Engineer: What surface does this minibinder cover on the quinol monooxygenase YgiN from Kribbella? Here are the sequences.

Target: MSVLMTLRVTGDPTAIEKMGADNGALFKGVIADASSRGLISHHFYGSETEVLVVDEWPDEAAFQAFFESSGPQIEQIMSAAGVTAQPAVEFWRPLEVGDEVG

Starting binder: SSPSDDEALRRIYRAYRSGALVYMQAAVENGGFDDEEAKRKARREMRRRLKAEGYSDEEIEEAARFFDEYVAKNPLLGILLIFL

Modelled complex:
Amino acid sequence: MSVLMTLRVTGDPTAIEKMGADNGALFKGVIADASSRGLISHHFYGSETEVLVVDEWPDEAAFQAFFESSGPQIEQIMSAAGVTAQPAVEFWRPLEVGDEVG
Amino acid sequence: SSPSDDEALRRIYRAYRSGALVYMQAAVENGGFDDEEAKRKARREMRRRLKAEGYSDEEIEEAARFFDEYVAKNPLLGILLIFL
């Protein structure tokens, strides 16, 4: 059964849209690498002050394999530099409620 | 996209990711992300390292442009894209 991953950060959604428009090759490269490791779907969402990434993976281990290439080292370096804000990464199992649309 | 297009795109991402690691380590070692001299040194080391790793000038400049426009101004936001 697949899992949903959410990653939420404070940020300006229009800045993310501009980053995607200006850096299409980088964004597509990230997704191509994630897709080679099993990423099923990927979407950005925004509020006035937050950006939410909603990804679907075959299981949490597939995300961990993608993440482990560089993520832990980057987190360690940021922590050593005194940067304590971290993205809120959470995993969610699909529920079978029976009212799904789409 | 074709398999060869996907591989070219993945190389750009790998250059960005490798550069980000080198940049962040060098910035921390030279005074941190609020120190302009430390950031300047970090960017130089990033470019040197990527060239030594065999990335093309275009791949290196694409990664460097992203750092100049986004990561230098908001390191957490730019770096989080590595983890998508």
């Amino acid at each position: 059964m697949s899992v949903l991953m959410t990653l939420r950060v404070t940020g300006d959604p229009t800045a993310i849209e501009k980053m995607g428009a200006d850096n299409g090759a980088l964004f597509k490269g990230v997704i191509a690498d994630a897709s080679s490791r099993g990423l099923i779907s990927h979407h950005f969402y925004g509020s006035e002050t937050e950006v939410l990434v909603v990804d679907e993976w075959p299981d949490e281990a597939a995300f961990q394999a993608f993440f482990e290439s560089s993520g832990p080292q980057i987190e360690q370096i940021m922590s050593a530099a005194g940067v304590t804000a971290q993205p809120a990464v959470e995993f969610w199992r699909p529920l079978e409620v029976g009212d799904e649309v789409g | 996209s074709s398999p060869s297009d996907d591989e070219a795109l993945r190389r750009i991402y790998r250059a960005y990711r490798s550069g980000a690691l080198v940049y962040m380590q060098a910035a921390v070692e030279n005074g941190g992300f609020d120190d302009e001299e430390a950031k300047r040194k970090a960017r130089r080391e990033m470019r040197r390292r990527l060239k030594a790793e065999g990335y093309s000038d275009e791949e290196i400049e694409e990664a460097a442009r992203f750092f100049d426009e986004y990561v230098a101004k908001n390191p957490l936001l730019g770096i989080l894209l590595i983890f998508l």

Analyst: It covers a largely hydrophobic patch of helices and neighbouring strands, with polar residues along the rim. Every structure and effect on binding here comes from computation, not experiment. Each mutant is compared with the baseline, the best design so far, and its mutations carry forward only if it takes that place.

Engineer: What do R17Y and L81R do? Binder R17 hydrogen-bonds to target S69 and S70, and L81 rests on target F27.

Analyst: Computed binding goes down, and no reliable pose emerges. Lost hydrogen bonds or a charge on a hydrophobic surface could each be responsible.

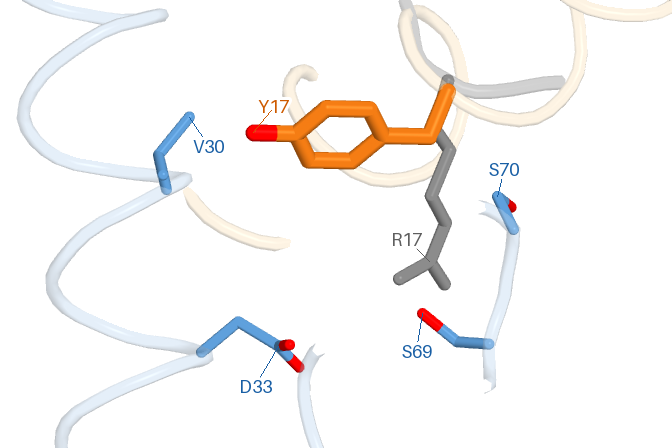
R17Y is overlaid on the earlier pose near target S69 and S70, with the old side chain gray, the new one orange and target residues blue. Here and below, any dashes link polar atoms that lie close in one sampled model; only those that persist from model to model count as bonds in the text.

Engineer: And Y70V with L84K? Binder Y70 touches target M19 and hydrogen-bonds to D22, while L84 meets target V30, H42 and V53.

Analyst: Predicted binding is weaker. The binder's placement is uncertain, but valine cannot make that hydrogen bond, and lysine probably suits the mostly nonpolar site poorly.

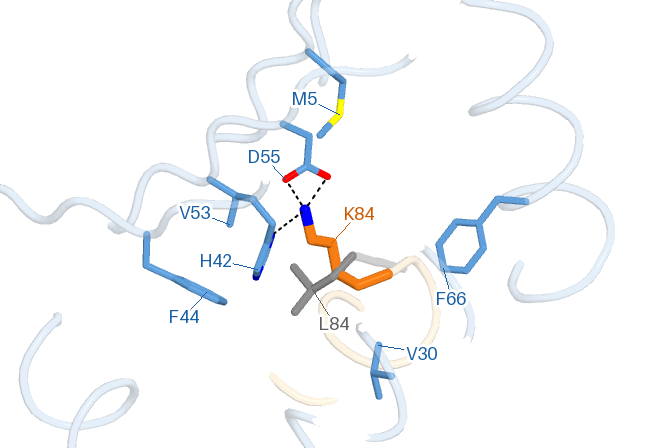
L84K is shown among target V30, H42, F44 and V53.

Engineer: What about I82T and F83L? Both old residues touch target I74, and binder F83 also reaches target F67 and G71.

Analyst: The modelled interface improves greatly, making this the baseline. Binder T82 keeps target I74, while L83 meets target L7, F67 and P87. The backbone of binder L84 gains a hydrogen bond to target R37. Leucine may fit better than a rigid ring, though neither mutation is tested alone.

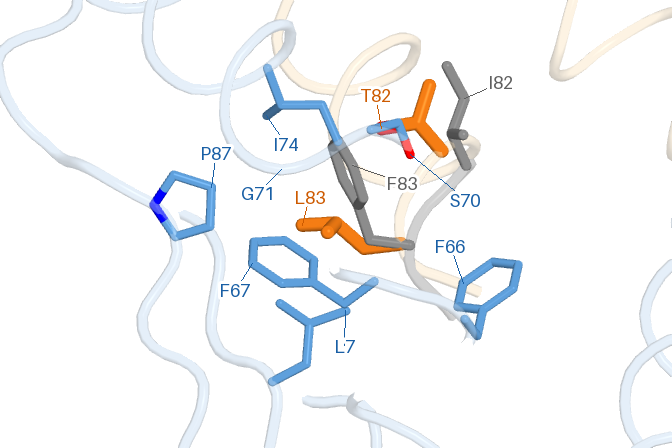
F83L and I82T appear beside target L7, F67, I74 and P87.

Engineer: How do R10A and F66V fare? Binder R10 lies against target A32 and D33, and binder F66 against target M19, N23 and L26.

Analyst: Computed binding falls sharply. The alanine retains both partners, but the valine reaches only target L26. That suggests the ring's breadth matters, without excluding a cost from R10A.

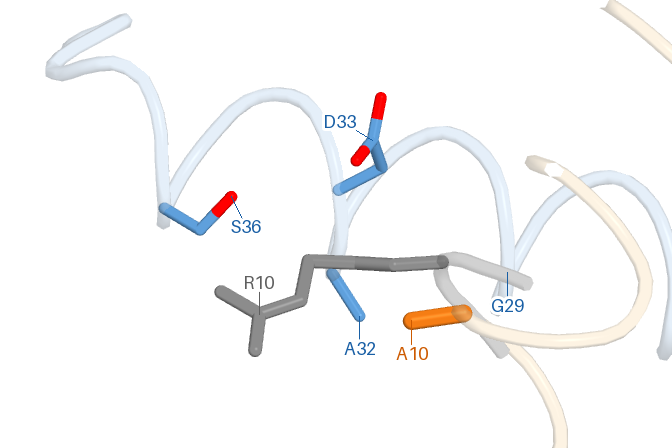
R10A is shown near target A32 and D33.

Engineer: And R17K with T82I? Binder R17 now touches target F66 and hydrogen-bonds to S70, and T82 contacts target I74.

Analyst: Predicted binding is much weaker. The restored isoleucine still meets target I74, but the lysine sits near target R37, where like charges may repel. Binder L83 also loses target L7 and P87.

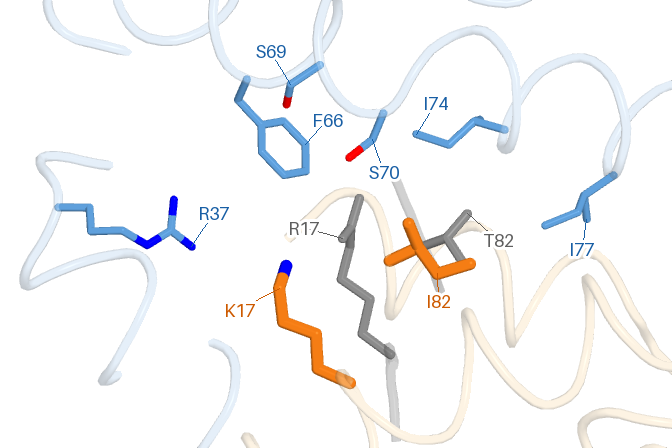
R17K and T82I appear with target R37, F66, S70 and I74.

Engineer: What happens with I79W and L84E? Binder I79 leans on target M78, and the L84 side chain on target V30, F44 and V53.

Analyst: The modelled interface deteriorates badly, leaving no trustworthy pose. Tryptophan may be too bulky, and burying glutamate among hydrophobic residues is usually costly.

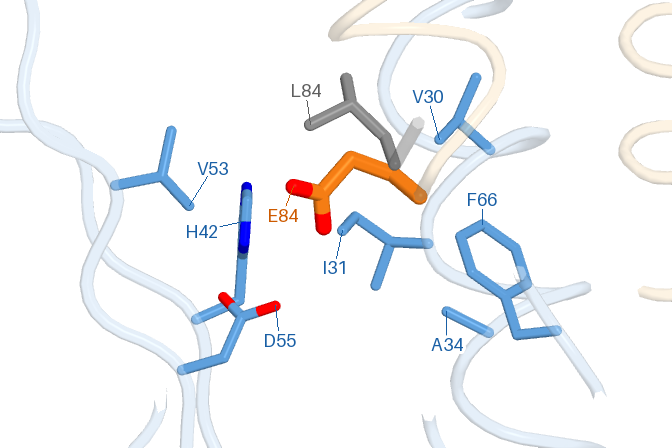
L84E is drawn with target V30, H42 and V53.

Engineer: And Y70F with I79V? Binder Y70 touches target M19 and hydrogen-bonds to D22 and N23, while I79 contacts target M78.

Analyst: Computed binding drops steeply, and the binder cannot be placed with confidence. Phenylalanine lacks the hydrogen-bonding hydroxyl and valine shortens a hydrophobic side chain, so either small deletion might matter.

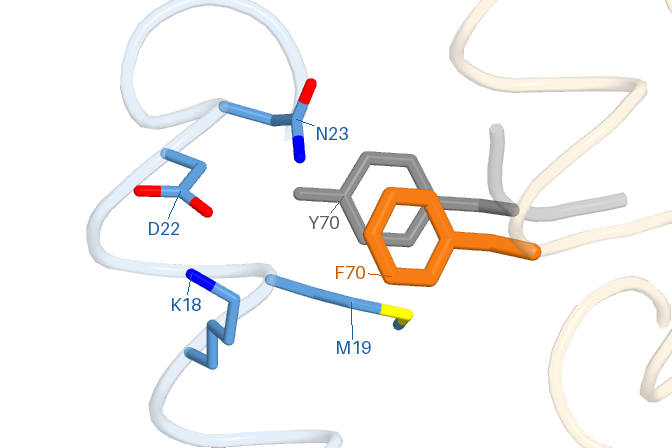
Y70F is shown beside target M19, D22 and N23.

Engineer: What about R17L and F33S? Binder R17 engages target F66 and S70, whereas F33, in a binder loop, only grazes target A81.

Analyst: Predicted binding weakens greatly. The leucine touches target S70 without a hydrogen bond, the serine has no stable partner, and binder L84 loses its bond to target R37. Those polar losses may outweigh the contacts gained elsewhere.

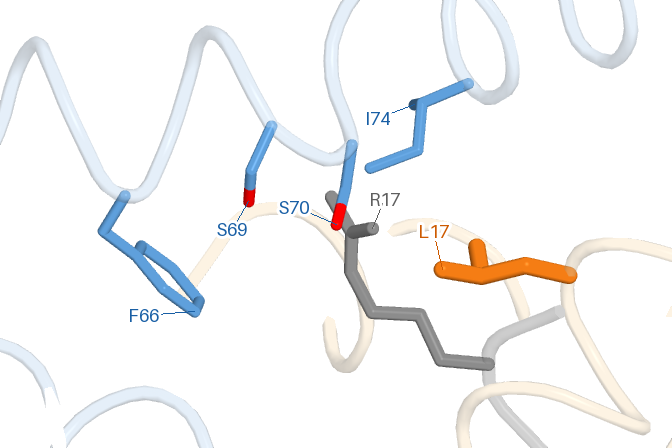
R17L appears near target F66 and S70.

Engineer: And R14L with M24I, both in the binder's first helix? R14 forms a salt bridge with target D33, and M24 rests on target I77.

Analyst: Computed binding goes far down, with no dependable pose to inspect. Losing the charge pair is one plausible cause, and replacing flexible methionine with a branched side chain is another.

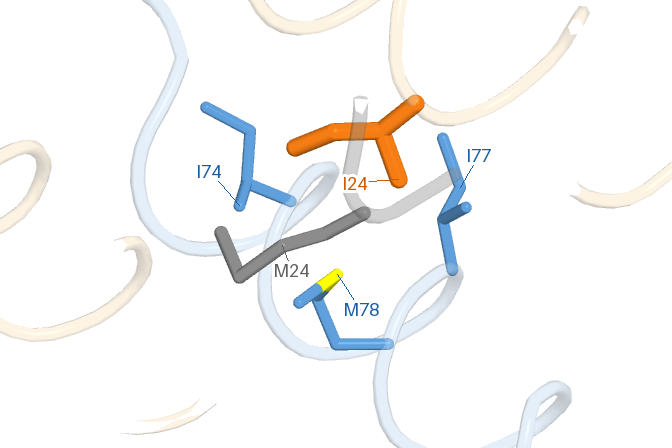
M24I is shown with target I74, I77 and M78.

Engineer: How about R17P and R40E? Binder R17 has target F66 and S70 as partners, while binder R40 has no steady one.

Analyst: The modelled interface deteriorates markedly. The proline touches target V30 instead, and contacts shift along the binder's first helix. Proline removes the hydrogen bond and probably distorts that helix; the contacts reveal no role for R40E.

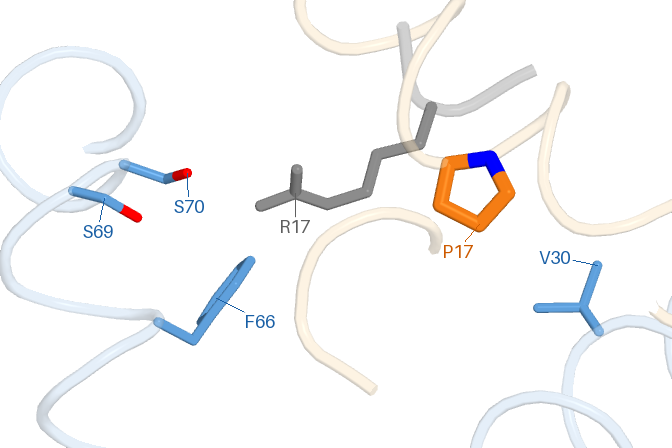
R17P is drawn near target V30, F66 and S70.

Engineer: What do A15M and L76Y do? Binder A15 makes no lasting contact, and L76, in the fourth helix, touches target V9 and V83.

Analyst: Predicted binding is stronger, and both mutations join the baseline. The tyrosine lies against target V9, G11, D12, A15, I16 and V51, and hydrogen-bonds to the backbone of D12 and I16. Its ring and hydroxyl seem suited to a nonpolar site with accessible backbone. The methionine finds no steady partner, though an indirect contribution remains possible.

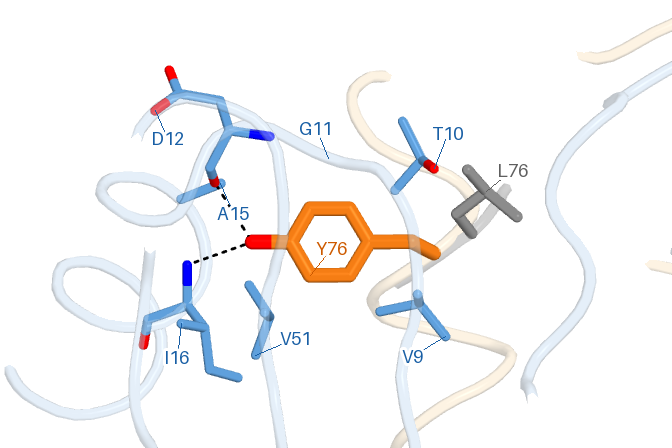
L76Y appears among target V9, D12, I16 and V51.

Engineer: And R10M with Y70E? Binder R10 touches target A32 and D33; Y70 lies on target K18 and M19 and bonds to D22 and N23.

Analyst: There is a large drop in computed binding. The methionine keeps both partners, but the glutamate disengages, perhaps repelled by target D22 and lacking a ring to cover M19.

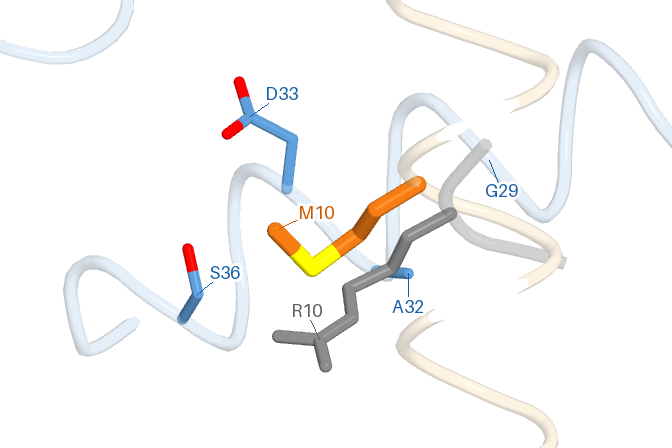
R10M is shown beside target A32 and D33.

Engineer: What about the reversions Y76L and L83F? Binder Y76 bonds to the backbone of target D12 and I16, and L83 touches target L7, F67 and I74.

Analyst: Predicted binding is far weaker. The leucine keeps only target V9 and G11, without hydrogen bonds. The phenylalanine adds target F63 and V89, so extra contacts apparently either fit poorly or fail to offset the lost tyrosine.

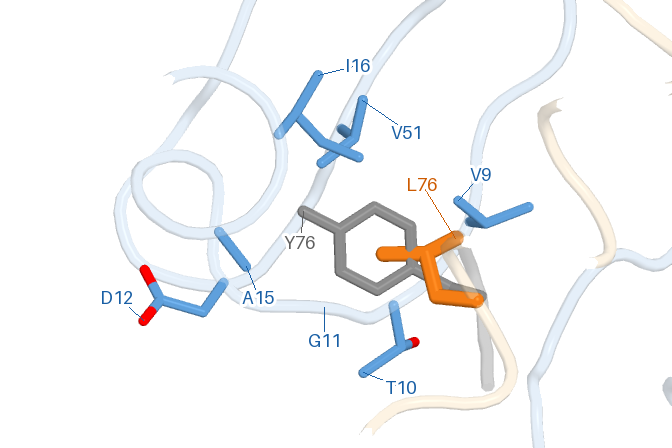
Y76L is drawn with target V9, G11, D12 and I16.

Engineer: And Y13D with Y70L? Binder Y13 spans target L26, G29, V30 and D33, while Y70 bonds to target D22 and N23.

Analyst: The modelled interface deteriorates severely, and the pose is unresolved. Both rings and their hydroxyls are gone, and the aspartate may repel target D33.

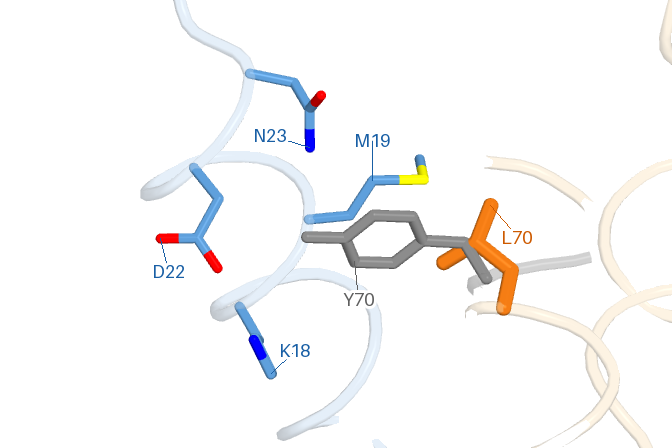
Y70L is overlaid on the earlier pose near target M19, D22 and N23.

Engineer: How do F66L and Y76N fare? Binder F66 covers target M19, N23 and L26, and Y76 fills the site around target V9 and I16.

Analyst: Computed binding falls a long way. With no credible pose, the reason is tentative: neither smaller side chain is likely to replace an aromatic ring's packing.

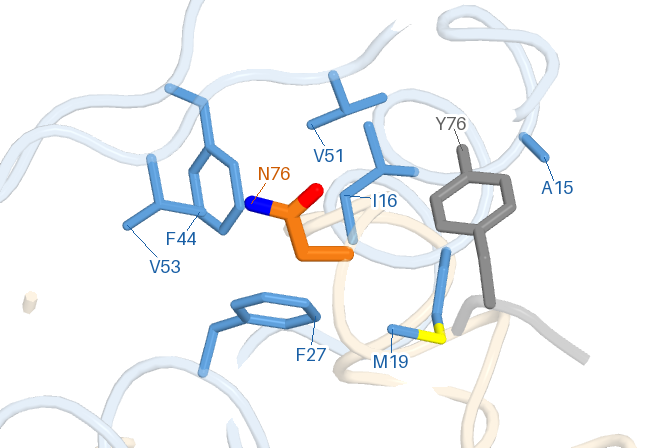
Y76N is overlaid on the earlier pose near target A15, I16 and V51.

Engineer: What about Y13E and E29S? Binder Y13 lies along the target helix from L26 to D33, and binder E29 has no regular contact.

Analyst: Predicted binding is much weaker, and no placement is convincing. Exchanging a ring for an acid near target D33 is the likelier cause, although E29S could affect the binder's own helix.

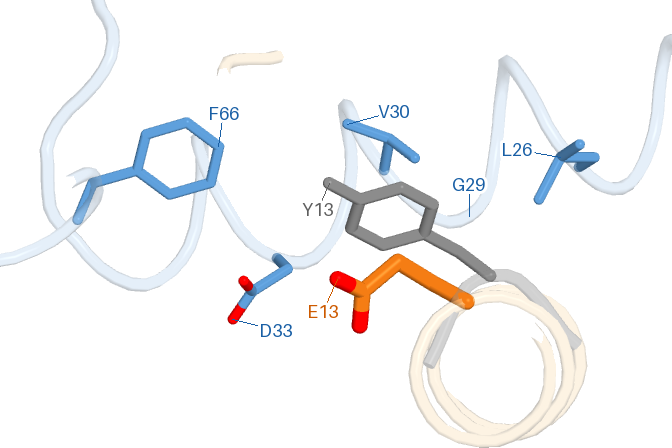
Y13E appears beside target L26, G29, V30 and D33.

Engineer: And L9H with F66G? Binder L9 touches target A25 and K28, and binder F66 sits on target M19, N23 and L26.

Analyst: Computed binding goes down heavily. The histidine keeps both partners, while the glycine holds none. Glycine probably leaves a gap and may loosen the binder's third helix, but its effect is not isolated.

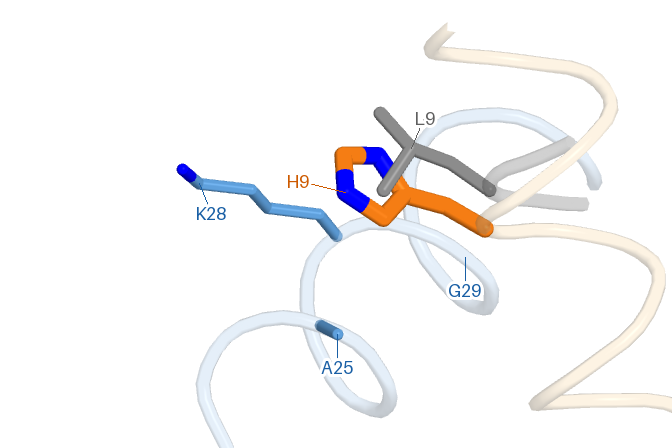
L9H is shown near target A25 and K28.

Engineer: Which design is best overall?

Analyst: The one carrying A15M, L76Y, I82T and F83L, with a confidently modelled interface and far stronger predicted binding than the start.

Its sequence: SSPSDDEALRRIYRMYRSGALVYMQAAVENGGFDDEEAKRKARREMRRRLKAEGYSDEEIEEAARFFDEYVAKNPYLGILLTLL

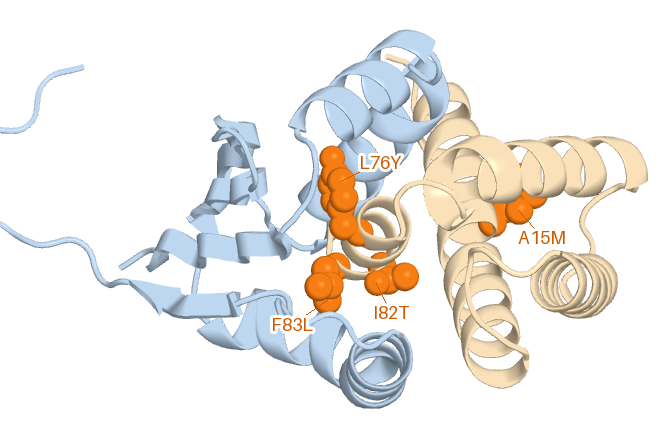
The final complex shows the target in pale blue and the binder in pale orange, with side chains changed from the start as orange spheres.

Engineer: So what does this target want from a binder?

Analyst: The predictions favor aromatic rings at binder Y13 and F66, around target L26, and tyrosines that both pack and hydrogen-bond: Y70 at target D22 and N23, and Y76 at the backbone of target D12 and I16. They favor moderately sized hydrophobic residues at binder 79, 81, 83 and 84, with L83 accompanied by T82, and arginines at binder 14 and 17, facing target D33 and F66.

They argue against shrinking those rings, replacing binder R17, placing acids at binder 13 or 70, or adding charge at binder 81 or 84. Because the mutations come in pairs, each single-position preference remains an inference.